The target is a TonB C-terminal domain-containing protein from an Acidobacteriota bacterium, and the binder is a nanobody, a single antibody domain with three variable loops (CDR1, CDR2 and CDR3).

Target sequence: MSNPFFSKPLRFFALAACVVGLSLLSHADDAVRKVKVRVSPQYPELARKMNISGSVKLELLITANGQVKNVKTLGGHPLLIDAAQSAVKQWKYESGQEGIEIVEIRFSNGN

Starting nanobody: DVQLQASGGGSVQAGGSLRLSCVASQNIDSFIDMGWYRQVPGSQRERVALIGRFNPIIAGSVEGRFTISRDNAKNSIYLQMNNLKPEDSAVYYCRARDSNIYWGQGTQVTVSS

A model of the two together, with the target as the first chain:
């Protein structure tokens, strides 16, 4: 019973290492939710003709079953916003905790 | 250089109420979201409530008992905790997120039978 490893601080150090690992896992779980189905936006014809490119930054509310429930635009060119929103509404995420994700949808006209 | 100051923890009997406050060192409009998390020793930190630009998200285990709110003028969020139960005992942490994640130091909540 009274093993030197059993009674020594080394056991607490091992437990502390496990606690650190748990903290890292908890933090990582908060940071990333994987996209299961990604749909690319269609480049709007008017934006393409006017050579308008850039990024649309969106805030997504994602349900527990991975559906995009709501979308708010944080920024982007008005001619690109609707295409970006339409695409992300078709996205599916892996199942998980309901939450908010920020995504950036890039439009590059050729290029 | 974002600082979050959580306060309002304490001891109450089951069925009681507490209100937690978290004051940010900057305008909270710049954050994607803010929220409350709790941790019992030996367990992972779990989300209790989240508030951003959508309707608040409340964990199922506290739905109907806890409410989150924000006051932009005071750079603060609040957690109103009603009908407290012993299983709500934990250290409660305030969290804010932009491109980075920021944590407050935590405030202890203890609910006795």
């Amino acid at each position: 019973m009274s093993n030197p490893f059993f009674s020594k601080p080394l056991r607490f150090f091992a437990l502390a290492a496990c606690v650190v690992g748990l903290s890292l896992l908890s933090h990582a779980d908060d940071a990333v939710r994987k996209v299961k189905v990604r749909v690319s936006p269609q480049y709007p014809e008017l934006a393409r003709k006017m050579n308008i490119s850039g990024s649309v930054k969106l805030e997504l509310l994602i349900t527990a079953n991975g559906q995009v429930k709501n979308v708010k635009t944080l920024g982007g060119h008005p001619l690109l916003i609707d295409a970006a929103q339409s695409a992300v509404k078709q996205w599916k995420y892996e199942s998980g905790q309901e939450g908010i994700e920020i995504v950036e949808i890039r439009f590059s006209n050729g290029n | 250089d974002v600082q979050l100051q959580a306060s309002g923890g304490g001891s109450v009997q089951a069925g009681g109420s507490l209100r937690l406050s978290c004051v940010a060192s900057q305008n909270i409009d710049s954050f994607i979201d803010m929220g409350w998390y709790r941790q019992v020793p030996g367990s992972q930190r779990e989300r209790v409530a989240l508030i951003g630009r959508f309707n608040p998200i409340i964990a199922g285990s506290v739905e109907g008992r806890f409410t989150i709110s924000r006051d932009n003028a005071k750079n603060s969020i609040y957690l109103q905790m009603n009908n407290l139960k012993p299983e709500d005992s934990a250290v409660y942490y305030c969290r804010a997120r932009d491109s980075n994640i920021y944590w407050g130091q935590g405030t202890q909540v203890t609910v006795s039978s």

The site lies mainly on the target's strands E59 to L61, K72 to L74 and G99 to I102, with loop residues N70, Q97 and E98 and helical residues D29 and D30 alongside. Numbering runs sequentially along each chain, without an antibody scheme. All structures and all shifts in binding described here come from computation, and none has been checked by experiment.

At the start, the nanobody's CDR2 makes most of the contacts, through L50, R53, F54 and I57. Its I32 in CDR1 rests against the target's I102, while its framework R47 and CDR3 R97 hydrogen-bond to the target backbone at E98 and I100, respectively. Every substitution is in the nanobody, and each variant is compared with the parent, the best design up to that point.

With G52L, the modelled interface deteriorates sharply. G52 makes no lasting contact with the target, yet the leucine variant cannot be placed reliably. Glycine takes little room and permits unusual backbone angles, so leucine may crowd or reshape the stretch of CDR2 that presents R53 and F54.

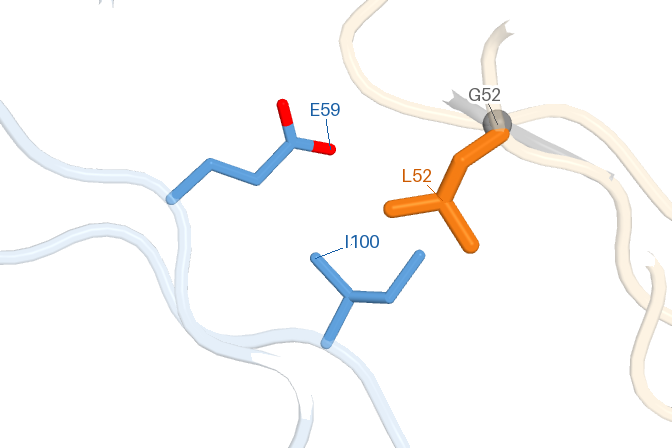
G52L laid onto the parent's pose near target E59 and I100, with the old side chain gray, the new one orange and target residues blue. Here and below, any dashes link polar atoms that lie close in one sampled model; some don't hold up in repeat predictions, and the text doesn't count them.

I32Q makes the modelled interface deteriorate. The parent's isoleucine lies against the target's I102, whereas the glutamine variant has no dependable pose. A polar amide is probably a poor partner for this hydrocarbon surface.

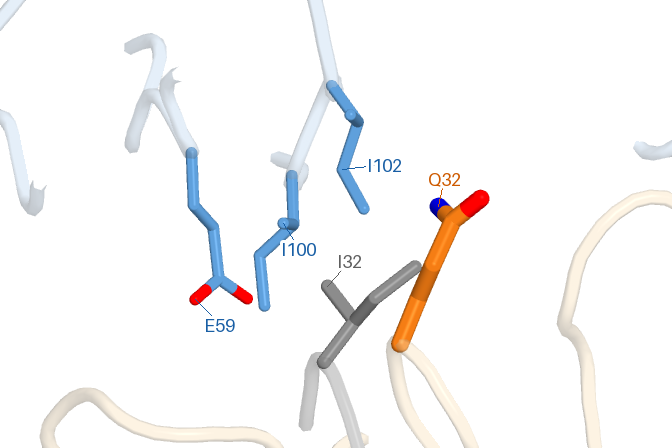
I32Q with target E59, I100 and I102.

Under I32V + I101S, the modelled interface improves greatly, and this variant becomes the parent. Valine keeps the contact with the target's I102 and adds one with its I100, suggesting that a smaller nonpolar group fits well here. In CDR3, I101 had no regular partner, while serine hydrogen-bonds to the target's D30. Either substitution could contribute, and this comparison cannot separate them.

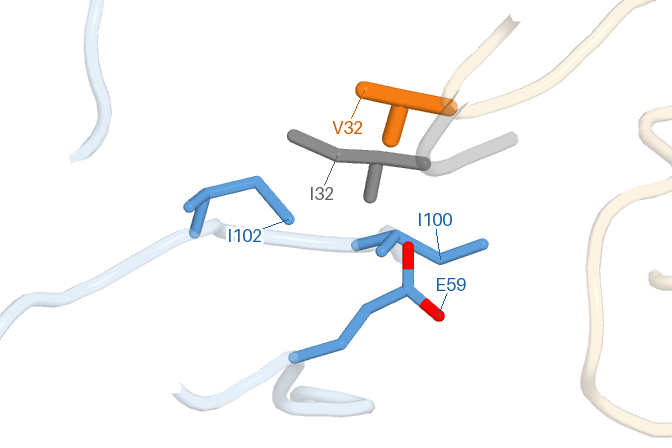
I32V with target E59, I100 and I102.

The modelled interface deteriorates severely with R53D. Arginine lies along the target's E59 and K72 and forms a salt bridge with E59, but with aspartate no convincing pose emerges. The substitution shortens the side chain and brings a negative charge toward a glutamate, both plausible causes.

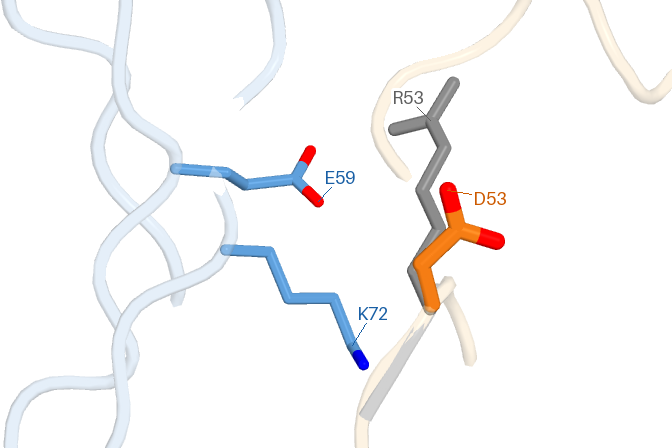
R53D laid onto the parent's pose, with target E59 and K72.

For N55L, the modelled interface deteriorates. Neither asparagine nor leucine holds a contact with the target in this pose, so the contacts do not explain the result. Asparagine often supports tight turns, and an effect on the shape of CDR2 is possible.

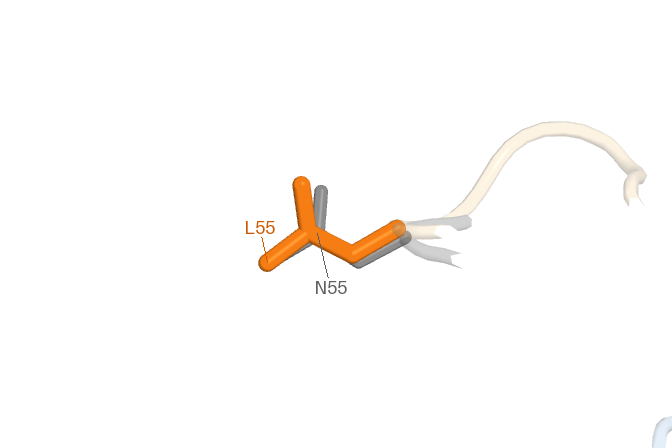
N55L, with no target residue close enough to be drawn.

F54Y + S99R causes the modelled interface to deteriorate markedly, leaving the pose uncertain. In the parent, F54 nestles among the target's E59, L60, L61, N70, K72 and I100, while S99 in CDR3 has no consistent partner. Tyrosine's extra hydroxyl may not fit in so enclosed a spot, although the new arginine could also be responsible.

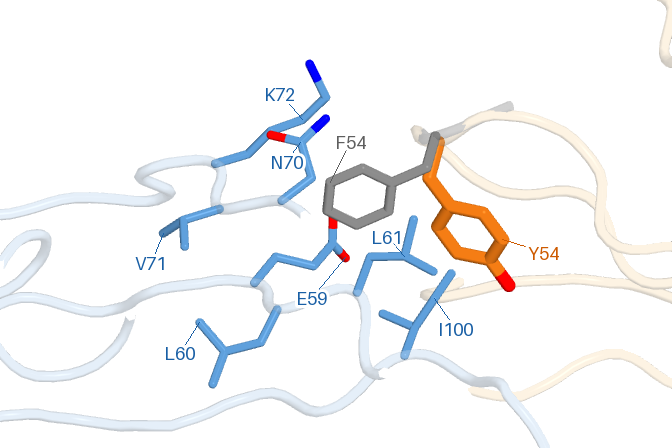
F54Y laid onto the parent's pose, with target residues including E59, L61, K72 and I100.

With R53Q + I57V, the modelled interface deteriorates heavily and the nanobody can no longer be positioned with confidence. Glutamine lacks the charge that paired R53 with the target's E59, and valine shortens the side chain that touched the target's E98. The two effects cannot be told apart, though the result is consistent with a preference for arginine at 53.

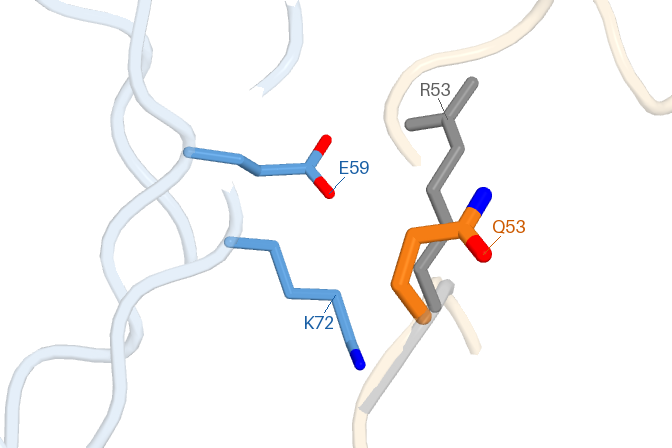
R53Q laid onto the parent's pose, with target E59 and K72.

F54Y + S99T makes the modelled interface deteriorate steeply. Again there is no trustworthy pose to replace the one in which F54 was surrounded by target residues. Threonine is a mild change at the non-contacting position 99, so suspicion falls on the tyrosine common to both pairs, although it is never tested alone.

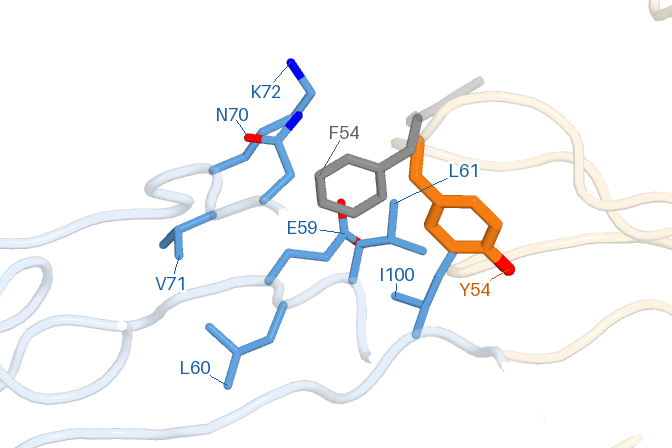
F54Y laid onto the parent's pose, with target residues including E59, L60, N70 and K72.

The modelled interface deteriorates drastically under I57W + R95F, and no clear pose remains. In the parent, I57 meets the target's E98, and R95 in CDR3 forms a salt bridge with the target's D30. Tryptophan may be too bulky for the first contact and phenylalanine cannot make the second, so either could account for the loss.

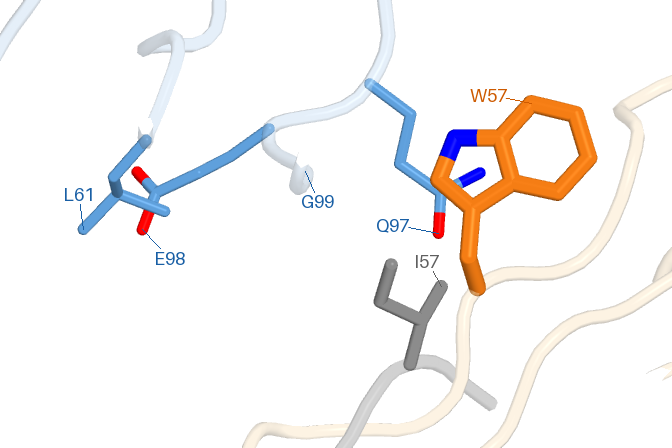
I57W with target L61, Q97, E98 and G99.

F54S leaves the modelled interface about as good as before, and the parent is retained. The ring's broad contacts go, but the pose shifts: serine hydrogen-bonds to the target's E59, forms a backbone hydrogen bond with it as well, and touches K72. The nanobody's R53 trades its E59 salt bridge and K72 contact for a backbone hydrogen bond to E59 and contact with L74, while V32 moves from the target's I102 to E101. The new hydrogen bonds apparently compensate, so an aromatic ring is not essential at 54.

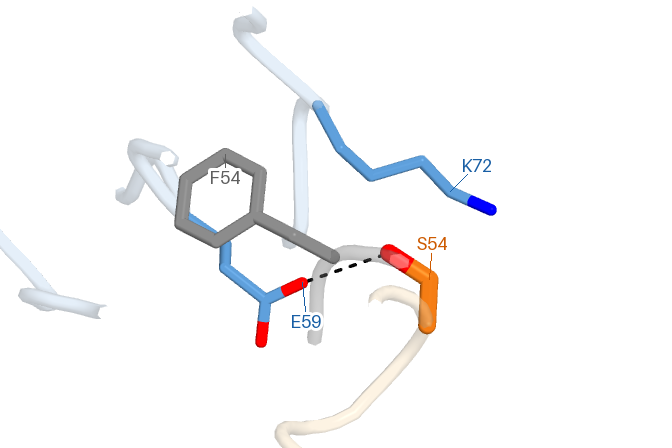
F54S with target E59 and K72, the parent laid onto the new pose.

With F54R, the modelled interface deteriorates sharply. The phenylalanine's contacts give way to an unresolved pose. Arginine is longer and would bring positive charge near the target's K72. Taken with the serine and tyrosine variants, this suggests that the position accepts shrinking more readily than lengthening.

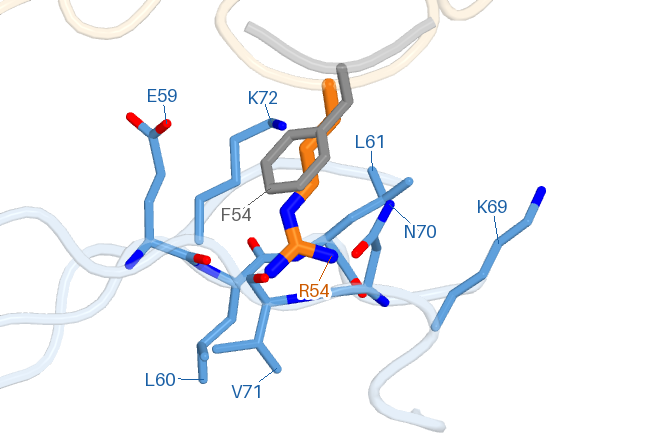
F54R laid onto the parent's pose, with target residues including E59, L61, K69 and K72.

S101P + Y102N makes the modelled interface deteriorate. Proline still touches the target's D30 but loses serine's hydrogen bond, and the nanobody's residue 102 stays clear of the target as either tyrosine or asparagine. Proline may constrain CDR3, or the tyrosine may have supported the nanobody's own structure; the pair does not show which.

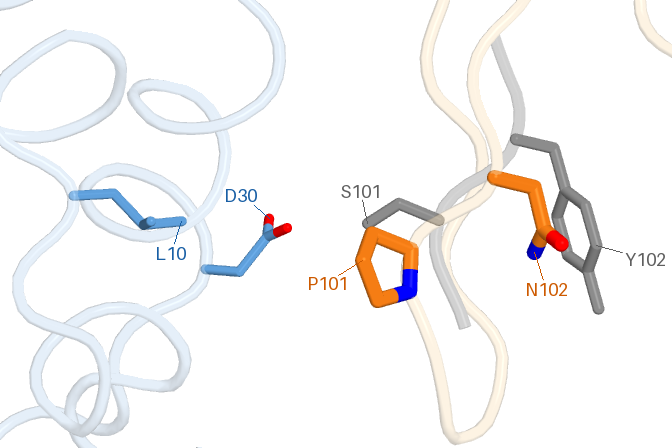
S101P + Y102N with target L10 and D30.

With P56A, the modelled interface improves greatly, and the variant is carried forward as the parent. Neither proline nor alanine keeps contact with the target, but the pose shifts. The nanobody's R53 gains a backbone hydrogen bond to the target's E59 and contact with L74, giving up its salt bridge and its K72 contact. V32 gains the target's E101, and F54 leaves L60. Removing proline frees the backbone and restores an amide hydrogen, which probably lets CDR2 settle better against the E59 strand. The R53 salt bridge is evidently dispensable in this arrangement.

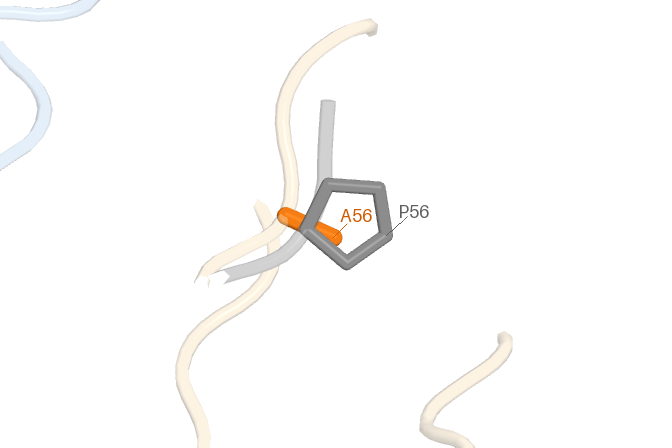
P56A with the previous parent laid onto the new pose, and no target residue close enough to be drawn.

S101I leaves the modelled interface essentially unchanged. Restoring the original isoleucine removes the hydrogen bond to the target's D30 at no evident cost. This hints that I32V supplied most of the earlier joint gain, though the parent now also carries P56A.

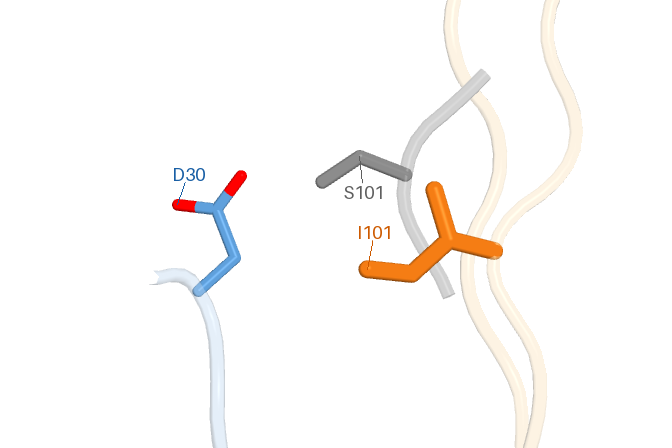
S101I with target D30.

The modelled interface holds roughly steady with S101Y. Tyrosine leans against the target's D30 in place of the hydrogen bond, and the nanobody's F54 loses its packing against E59. Position 101 appears to have room for a large ring without profiting from it.

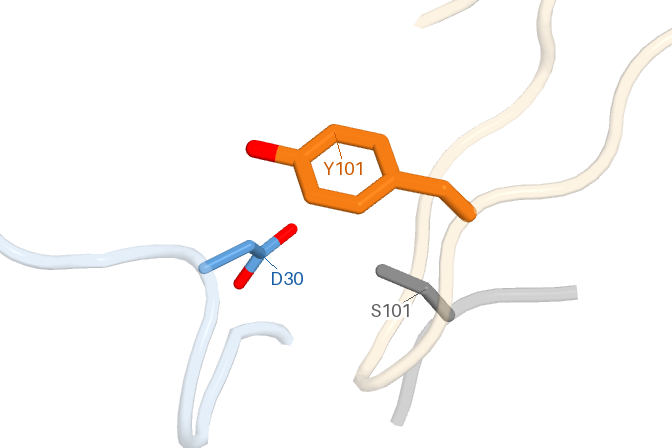
S101Y with target D30.

Under I51W + F54N, the modelled interface deteriorates substantially. Residue 51 only grazes the target's I100 before and after. Asparagine at 54 keeps the backbone hydrogen bond to the target's E59 and the K72 contact, but loses the ring's packing against E59 and L74. The nanobody's N55, which engages the target in this parent, gains contact with E59 but loses L61 and its hydrogen bond to the N70 backbone, while R53 comes close to the target's like-charged K57. Since serine was tolerated at 54 in an earlier parent, distortion of CDR2 by tryptophan is plausible, but neither substitution is isolated.

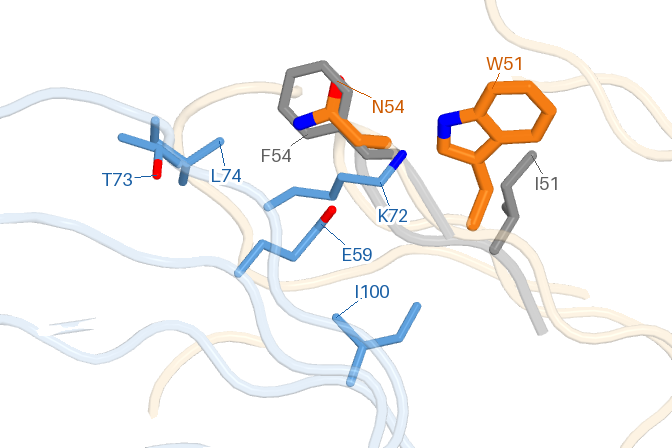
I51W + F54N with target E59, K72, T73, L74 and I100.

S101H makes no appreciable difference to the modelled interface, so serine stays. Histidine touches the target's D30 without the hydrogen bond, further evidence that this bond contributes little.

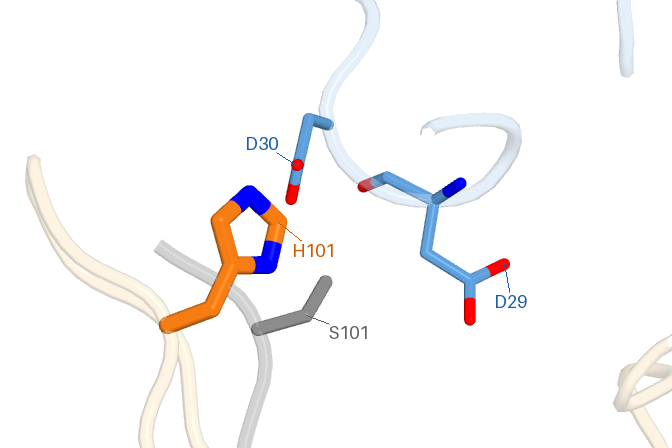
S101H with target D29 and D30.

The best design overall is the starting nanobody with I32V + P56A + I101S. Its modelled interface is much improved over the start and is predicted with confidence.

Final nanobody: DVQLQASGGGSVQAGGSLRLSCVASQNIDSFVDMGWYRQVPGSQRERVALIGRFNAIIAGSVEGRFTISRDNAKNSIYLQMNNLKPEDSAVYYCRARDSNSYWGQGTQVTVSS

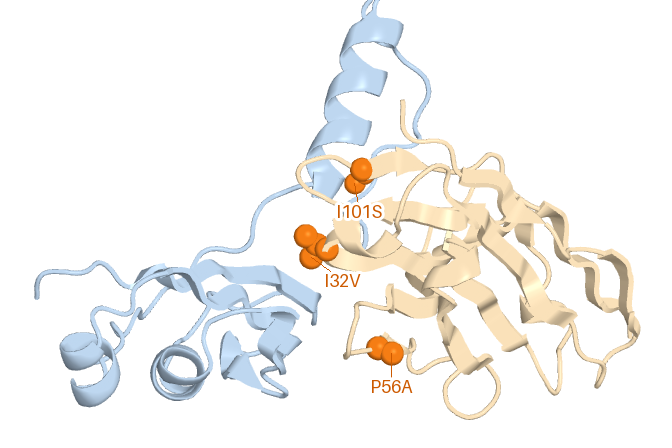
The final complex, with the target pale blue, the nanobody pale orange and the side chains that differ from the start as orange spheres.

For this target, the predictions favor a CDR2 that lies closely along the E59 strand. The nanobody's R53, F54 and N55 all make backbone hydrogen bonds with E59. R53 and F54 cover the target's L74, N55 hydrogen-bonds to E59 and N70, and I57 lies against L61 and E98 to I100. The preferred loop has glycine at 52, arginine at 53, asparagine at 55 and alanine in place of proline at 56, with phenylalanine at 54, where serine was comparable in an earlier parent.

Around that loop, the models favor a small nonpolar side chain at 32, facing the target's E101 and I102. They also retain three arginines: R47 bonding to the target's E98 backbone, R95 paired with its D30, and R97 engaging its I100 backbone and E101. The nanobody's position 101 is permissive, accepting serine, isoleucine, tyrosine or histidine.

The predictions argue against glutamine at 32, leucine at 52 or 55, an acid at 53 and arginine at 54. Tyrosine at 54, tryptophan at 51 or 57, phenylalanine at 95 and proline at 101 also look risky, though each appears only alongside another substitution.